Side-chain swaps in a minibinder against an OB-fold protein

The target is an OB-fold domain-containing protein from Actinomycetes.

Target sequence: MTTFVPPSDLFRVDGDSVYLLASRSSTSDHLVFPAEAGREVVELGPEGRLYTWTSQEFPPPSPPALPDGDFRPFGVGYVEFPQGLLVEGRLTTCNPDELTIGGRMRVVLVPFAGGEIFAFAPADRAEGDQ

Starting binder sequence: MMRLVKVRARKRSDGILVVSMYFYDDDKGEIEVRSIQMDASRATLEEVKKLIQFFAYVASNGEVPPRSLDRRQPVVDLDSVGMDNLAKIIEEQ

Predicted structure:
Amino acid sequence: MTTFVPPSDLFRVDGDSVYLLASRSSTSDHLVFPAEAGREVVELGPEGRLYTWTSQEFPPPSPPALPDGDFRPFGVGYVEFPQGLLVEGRLTTCNPDELTIGGRMRVVLVPFAGGEIFAFAPADRAEGDQ
Amino acid sequence: MMRLVKVRARKRSDGILVVSMYFYDDDKGEIEVRSIQMDASRATLEEVKKLIQFFAYVASNGEVPPRSLDRRQPVVDLDSVGMDNLAKIIEEQ
């Protein structure tokens, strides 16, 4: 048993929607993310509500820095899903004009380290992204 | 290294709790501030401490290992951090 589910086990894509894979905890009746191995999956999403956030505006002082030196500021925070679970993740924007506490957020996939990770995007921009 | 040295909170008139985290940046010799916002009516001291742990981890590492808040493990000794007004501001609600 591991405490971290591999990236391909963190989410499921269904059409244009991305869902996060949670489960009940083996030690309580509350939902947890990532899902615990061997437990029934409970899907979160495709939307939740922005609970809290901040921006990471500078590289960490001693990071495993990318050789190309292309740090970009990013948003990071928690999204609350209707089941009451708070899940941390990157945000697709760190512009405070685009983020509202309690606002709708959608689970999306973004490129990261040669693969994809999930992130949270304001749902209003998703409507305009045809 | 980004070391969390102080936390202060304030409540905005629109009901938003603002929690400011003060980090000492060992490389620059400067204080960096990161602030989070949340609904003040939902804030508890226990939950805000978990959020501080998450954001302190991100400030130092830049990496975001995705998990639910209830699974976040403490990585900072918050007893060593100046948090005098945080509990007061949260309890005023």
């Amino acid at each position: 048993m591991t405490t971290f589910v591999p990236p391909s086990d963190l989410f499921r894509v269904d059409g244009d929607s991305v869902y996060l894979l949670a489960s009940r905890s083996s030690t309580s009746d509350h939902l947890v993310f990532p899902a615990e191995a061997g437990r029934e999956v409970v899907e979160l999403g495709p939307e939740g509500r922005l609970y809290t956030w901040t921006s990471q505006e500078f590289p960490p002082p001693s990071p495993p820095a990318l050789p190309d030196g292309d740090f970009r500021p990013f948003g990071v925070g928690y999204v609350e899903f209707p089941q009451g679970l708070l899940v941390e993740g990157r945000l697709t924007t760190c512009n405070p004009d685009e983020l509202t506490i309690g606002g709708r957020m959608r689970v999306v996939l973004v490129p990261f380290a040669g693969g994809e990770i999930f992130a949270f995007a304001p749902a209003d921009r998703a409507e305009g992204d045809q | 290294m980004m070391r969390l040295v102080k936390v202060r909170a304030r409540k905005r008139s629109d009901g938003i709790l603002v929690v400011s985290m003060y980090f000492y940046d060992d490389d620059k010799g400067e204080i960096e501030v990161r602030s989070i916002q949340m609904d003040a009516s939902r804030a508890t001291l226990e939950e805000v401490k978990k959020l501080i742990q998450f954001f302190a981890y991100v400030a130092s590492n830049g990496e975001v290992p995705p998990r639910s808040l209830d699974r976040r493990q403490p990585v900072v000794d918050l007893d060593s951090v100046g948090m005098d007004n945080l509990a007061k501001i949260i309890e005023e609600q």

All structures and outcomes here are computed predictions, and none is a measurement.

1. Variant V58W+D70W is predicted to lower affinity relative to the starting design. In the binder's first helix, V58 rests against target V76, and the tryptophan reaches target T54 as well. Binder loop residue D70 only grazes the target, whereas W70 lies against target F33, E88 and F118. The binder shifts, however, and its R67 loses a backbone hydrogen bond to target E88. The rings may be too bulky for the original fit, though neither swap is tested alone. The starting design remains the running best.

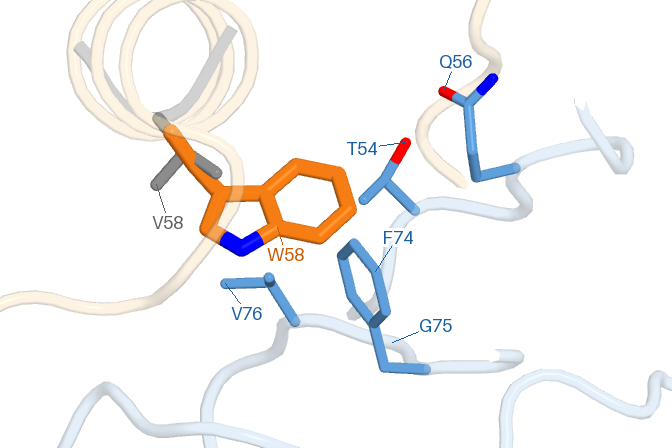
V58W near target T54 and V76, with the old side chain in gray, the new one in orange and target residues in blue. These views use one predicted model apiece and draw its polar contacts as dashes; the discussion ignores those that don't recur across predictions.

2. E47G: essentially no change in predicted binding. E47, in the binder's first helix, leans on target Y51 and hydrogen-bonds to it, while glycine makes no lasting contact. That interaction appears dispensable, but removing it brings no advantage, so the running best keeps E47.

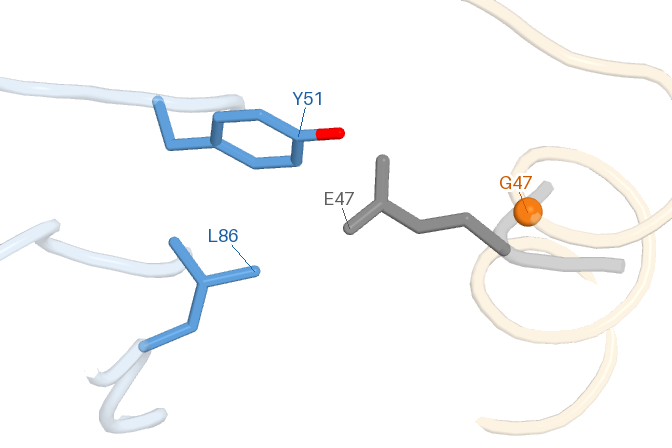
E47G beside target Y51 and L86.

3. The modelled interaction between the target and the D70I+R71Q variant benefits. In the binder's loop, position 70 stays marginal, with isoleucine just brushing target E88. Glutamine gives up the hold that R71 has on target V32 and the backbone of target P34. Elsewhere, binder Q37 and A59 gain backbone hydrogen bonds to target W53 and Q56, respectively, and binder R67 trades its backbone bond with target E88 for a salt bridge. The benefit may therefore be indirect, and it cannot be assigned to either swap. Both enter the running best.

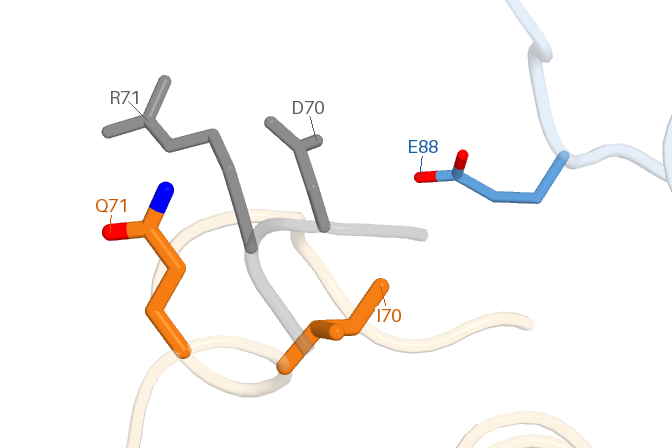
D70I+R71Q near target E88, with the old binder superimposed on the new pose.

4. M38A likely disfavors complex formation by a wide margin. M38 sits in the binder's third strand and lies against target Y51. With alanine there, the binder cannot be placed reliably, so no new contacts can be described. A long, flexible, nonpolar side chain suits an aromatic neighbor, and alanine is probably too short to cover the ring. M38 stays.

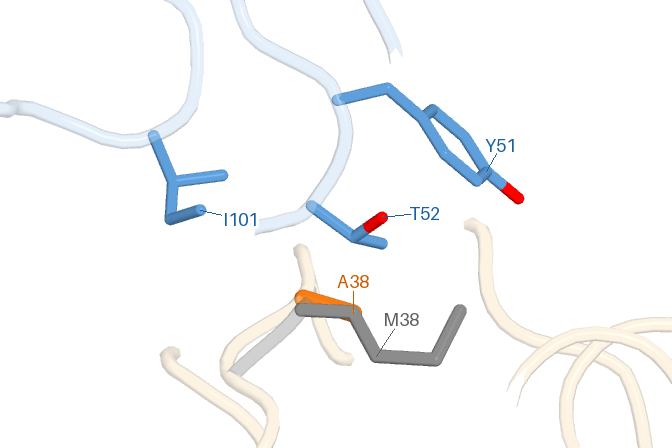
M38A with target Y51, T52 and I101.

5. In the I36T variant, predicted recognition of the target is poorer. I36, also in the binder's third strand, only skims target T52, W53 and T54. Threonine adds hydrogen bonds to target T52 and the backbone of target W53, but binder Q37 and A59 lose their backbone bonds to target W53 and Q56. A polar group here may disturb the strand pairing more than its own bonds repay. The swap is dropped.

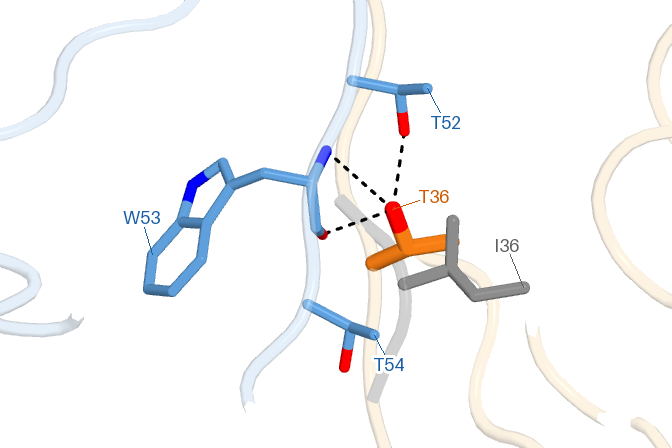
I36T alongside target T52, W53 and T54.

6. Variant I36K is predicted to lower affinity sharply. The light contact of isoleucine with the target strand gives way to a complex with no dependable arrangement, which leaves the cause uncertain. Taken with I36T, the result suggests that this position needs a nonpolar side chain, and that a long, charged one is especially hard to fit beside paired strands. The running best retains I36.

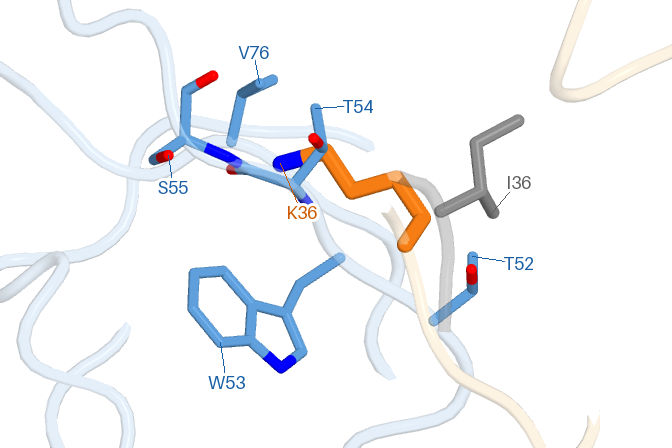
I36K overlaid on the earlier design's pose, near target T52, W53, T54 and V76.

7. V64H: a far worse binder, by prediction. Binder loop residue V64 sits against target G89, whereas histidine contacts target E88 instead. Binder E47 regains packing against target Y51, which does not make up the difference. Glycine lets a neighbor approach the backbone closely, and a larger, more polar ring may be unable to settle where valine does. V64 is kept.

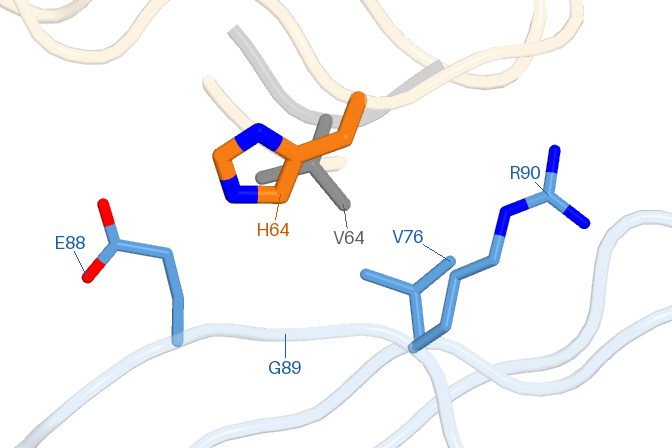
V64H among target V76, E88, G89 and R90.

8. The computed interaction between the target and the F54S variant benefits. F54, in the binder's first helix, covers target V76, Y78 and E88. Serine still touches target Y78 and now hydrogen-bonds to both it and target E88. The neighboring binder F55 gains contact with target Y78 and leaves target W53, and binder R67 loses its salt bridge. A small hydroxyl plausibly suits this spot because it offers the tyrosine and glutamate a polar partner that a phenyl ring cannot. F54S joins the running best.

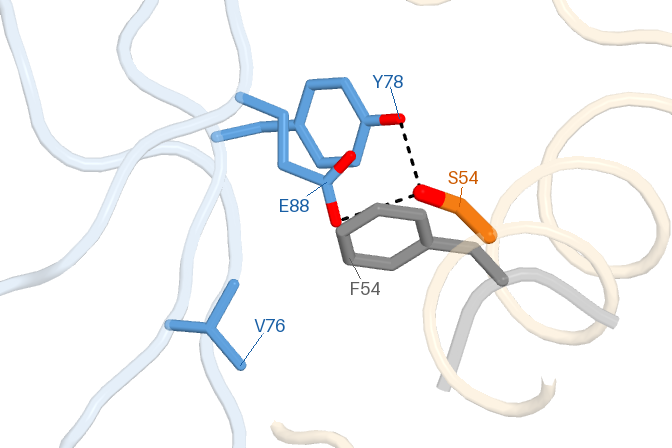
F54S facing target V76, Y78 and E88.

9. R34K likely favors complex formation. In the binder's third strand, R34 hydrogen-bonds to target Q56 and rests on target F58. Lysine does both and also meets target T54, while binder V64 picks up contact with target R90. Since the charge is unchanged, the gain probably reflects the fit of a slimmer side chain. R34K is carried forward.

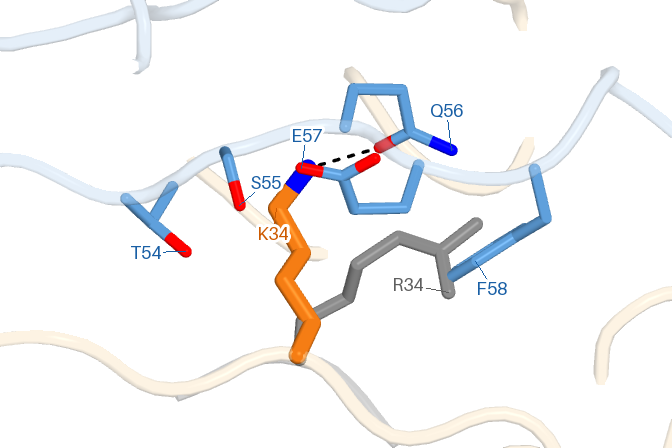
R34K beside target T54, Q56 and F58.

10. In the A59H variant, modelled recognition of the target is much poorer. A59, in the binder's first helix, touches target F58. Histidine instead presses against target T54, hydrogen-bonds to it and makes a backbone bond to target Q56. Meanwhile, binder K34 loses its packing on target T54 and its bond to target Q56, and binder M2 leaves target F58. The ring seems to compete for space that the lysine uses well. A59 stays.

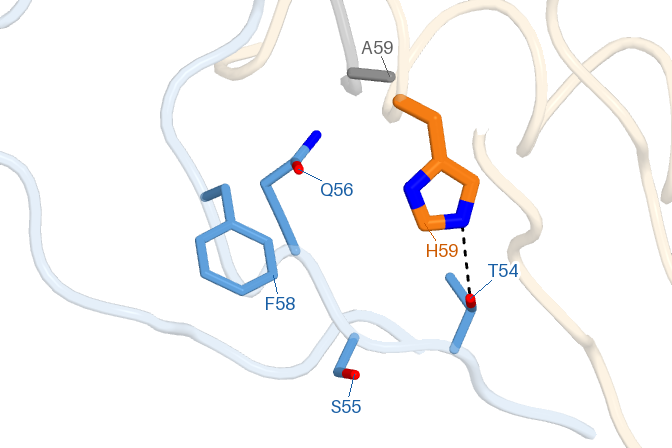
A59H with target T54, S55, Q56 and F58.

11. Variant R72V is predicted to enhance affinity. Binder loop residue R72 forms a salt bridge with target E88, while valine merely grazes target Y78. The glutamate is not left without a partner, because binder R67 now forms the bridge. One reading is that the arginines compete for the same acid and R67 is better placed to use it. R72V becomes part of the running best.

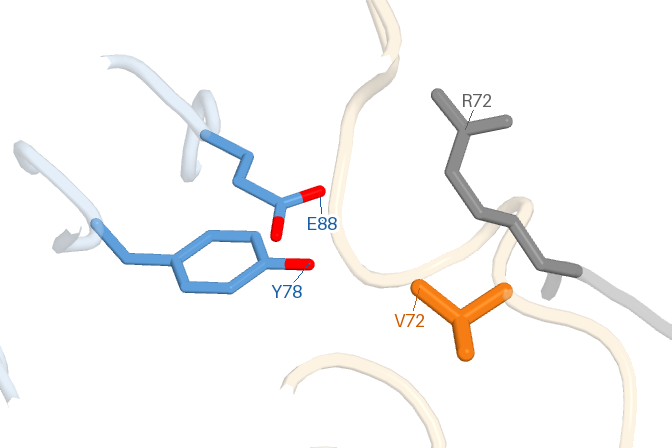
R72V near target Y78 and E88.

12. D27T: no appreciable change in expected binding. This binder loop position makes only glancing contact with target P61, as either aspartate or threonine. Its charge seems to matter little at the edge of the interface, and the swap is not retained.

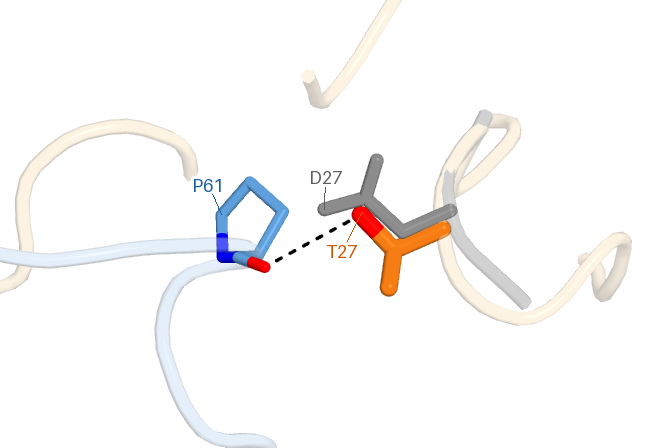
D27T next to target P61.

13. The predicted interaction between the target and the V64P variant is largely unaffected. By now binder V64 nestles against target V76, E88, G89 and R90, and proline keeps the same neighbors. Additional contacts, including a salt bridge from binder E63 to target R90, bring no clear gain. Set against V64H, this suggests that the site accepts compact, nonpolar residues. The running best keeps valine.

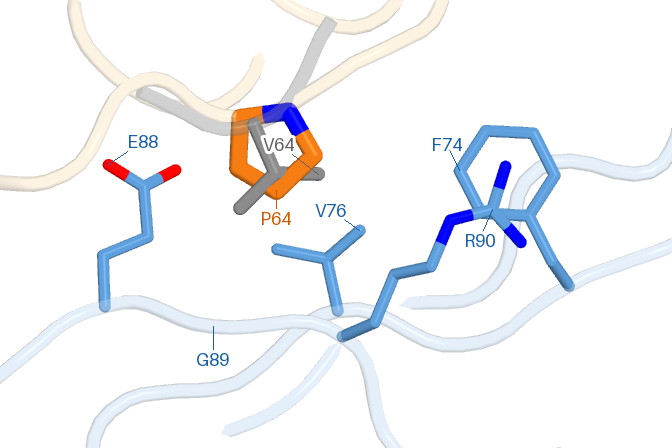
V64P among target V76, E88, G89 and R90.

14. V58S likely leaves complex formation about where it is. In the running best, binder V58 touches target F74, while serine only skirts target Q56, P60 and V76. Binder S54 loses its hydrogen bond to target E88, but binder K34 gains packing against target S55 and Q56. These changes may offset each other. The swap is not adopted.

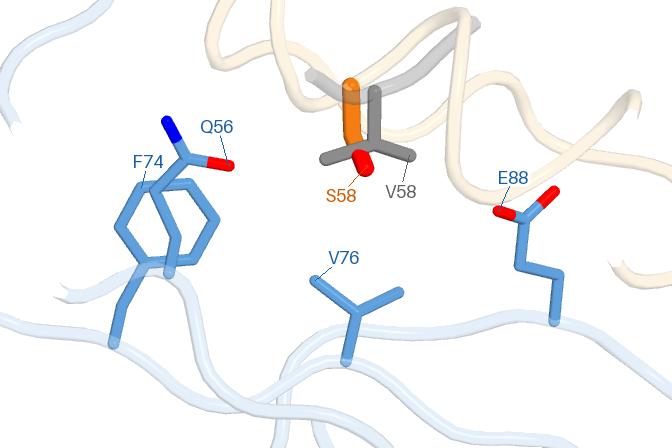
V58S with target Q56, F74, V76 and E88.

15. In the E32M+L51Q variant, computed recognition of the target is intact. Position 32, in the binder's third strand, contacts target F58 with either side chain. In the first helix, glutamine preserves the packing of binder L51 against target T52 and Y78. It adds a hydrogen bond to target T52, while binder Q37 loses its backbone bond to that residue. This may be an even trade, although the separate effects of the swaps are unknown. Neither is kept.

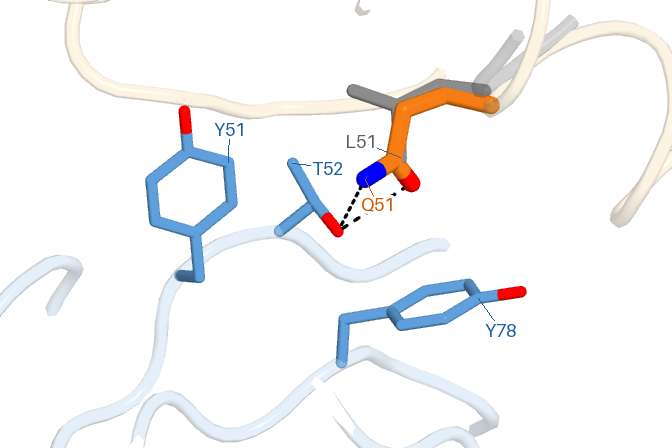
L51Q beside target Y51, T52 and Y78.

16. Variant L51P is predicted to roughly preserve affinity. Proline keeps the leucine's contact with target T52 but not with target Y78. Binder E47 stops packing against target Y51, while binder K34, Q37 and F55 gain contacts. Proline usually strains a helix, and the contacts do not fully explain why it is tolerated here. L51 remains in the running best.

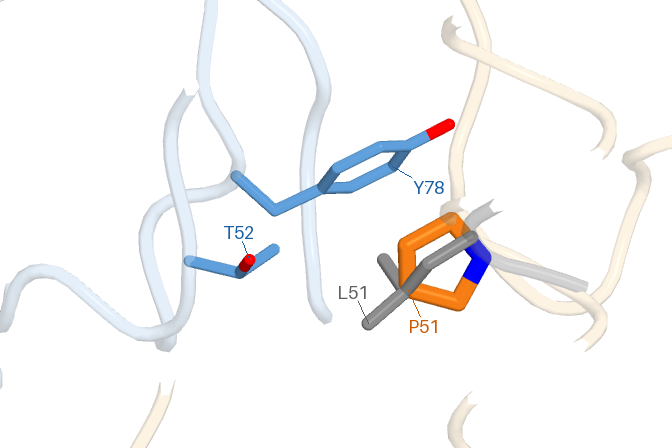
L51P near target T52 and Y78.

17. E32D+V58E: little change in modelled binding. The shorter acid at binder position 32 still reaches target F58. At binder position 58, glutamate gives up the valine's contact with target F74 and brings a negative charge close to target E88. Repulsion would be expected, and the contacts do not show why the pair escapes a penalty. Neither swap is carried forward.

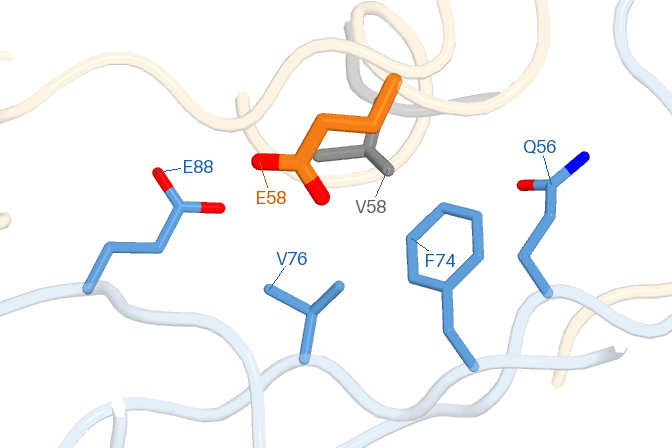
V58E with target Q56, F74, V76 and E88.

The best design overall carries R34K+F54S+D70I+R71Q+R72V. It is predicted to bind far better than the starting design, and its interface is modelled with confidence.

Final binder sequence: MMRLVKVRARKRSDGILVVSMYFYDDDKGEIEVKSIQMDASRATLEEVKKLIQSFAYVASNGEVPPRSLIQVQPVVDLDSVGMDNLAKIIEEQ

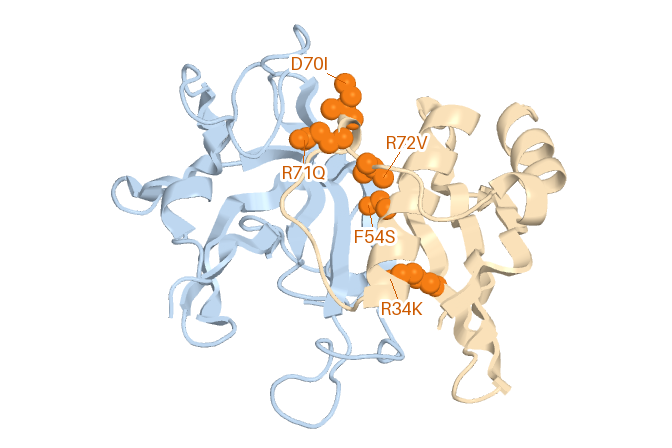
The whole final complex, with the target in pale blue, the binder in pale orange and the side chains that differ from the start as orange spheres.

The predictions favor a binder that lays a strand along target T52, W53 and T54, held by backbone hydrogen bonds from binder S35 and Q37. On that strand they prefer a nonpolar residue at 36, methionine over alanine at 38 to cover target Y51, and lysine over arginine at 34 to reach target T54 and Q56.

In the binder's first helix, they favor a small hydrogen-bonding residue at 54, facing target Y78 and E88, and a small one at 59. Binder F55 lies across target T54, V76, G77 and Y78, though no variant tests it. In the following loop, position 64 does best with a compact, nonpolar residue. Binder R67, S68 and L69 make backbone bonds with target E88, F33 and L86, respectively, and valine at 72 appears to leave the salt bridge to R67. Binder I70 and Q71 are supported only as a pair, and in the final complex they touch target H30 and V32.

Binder positions 27, 32, 47 and 51 tolerate the swaps tried, as does 58, apart from the variant with tryptophan at both 58 and 70. Besides that bulky pair, the predictions argue against polar or charged residues at 36, trimming 38 to alanine, and histidine at 59 or 64.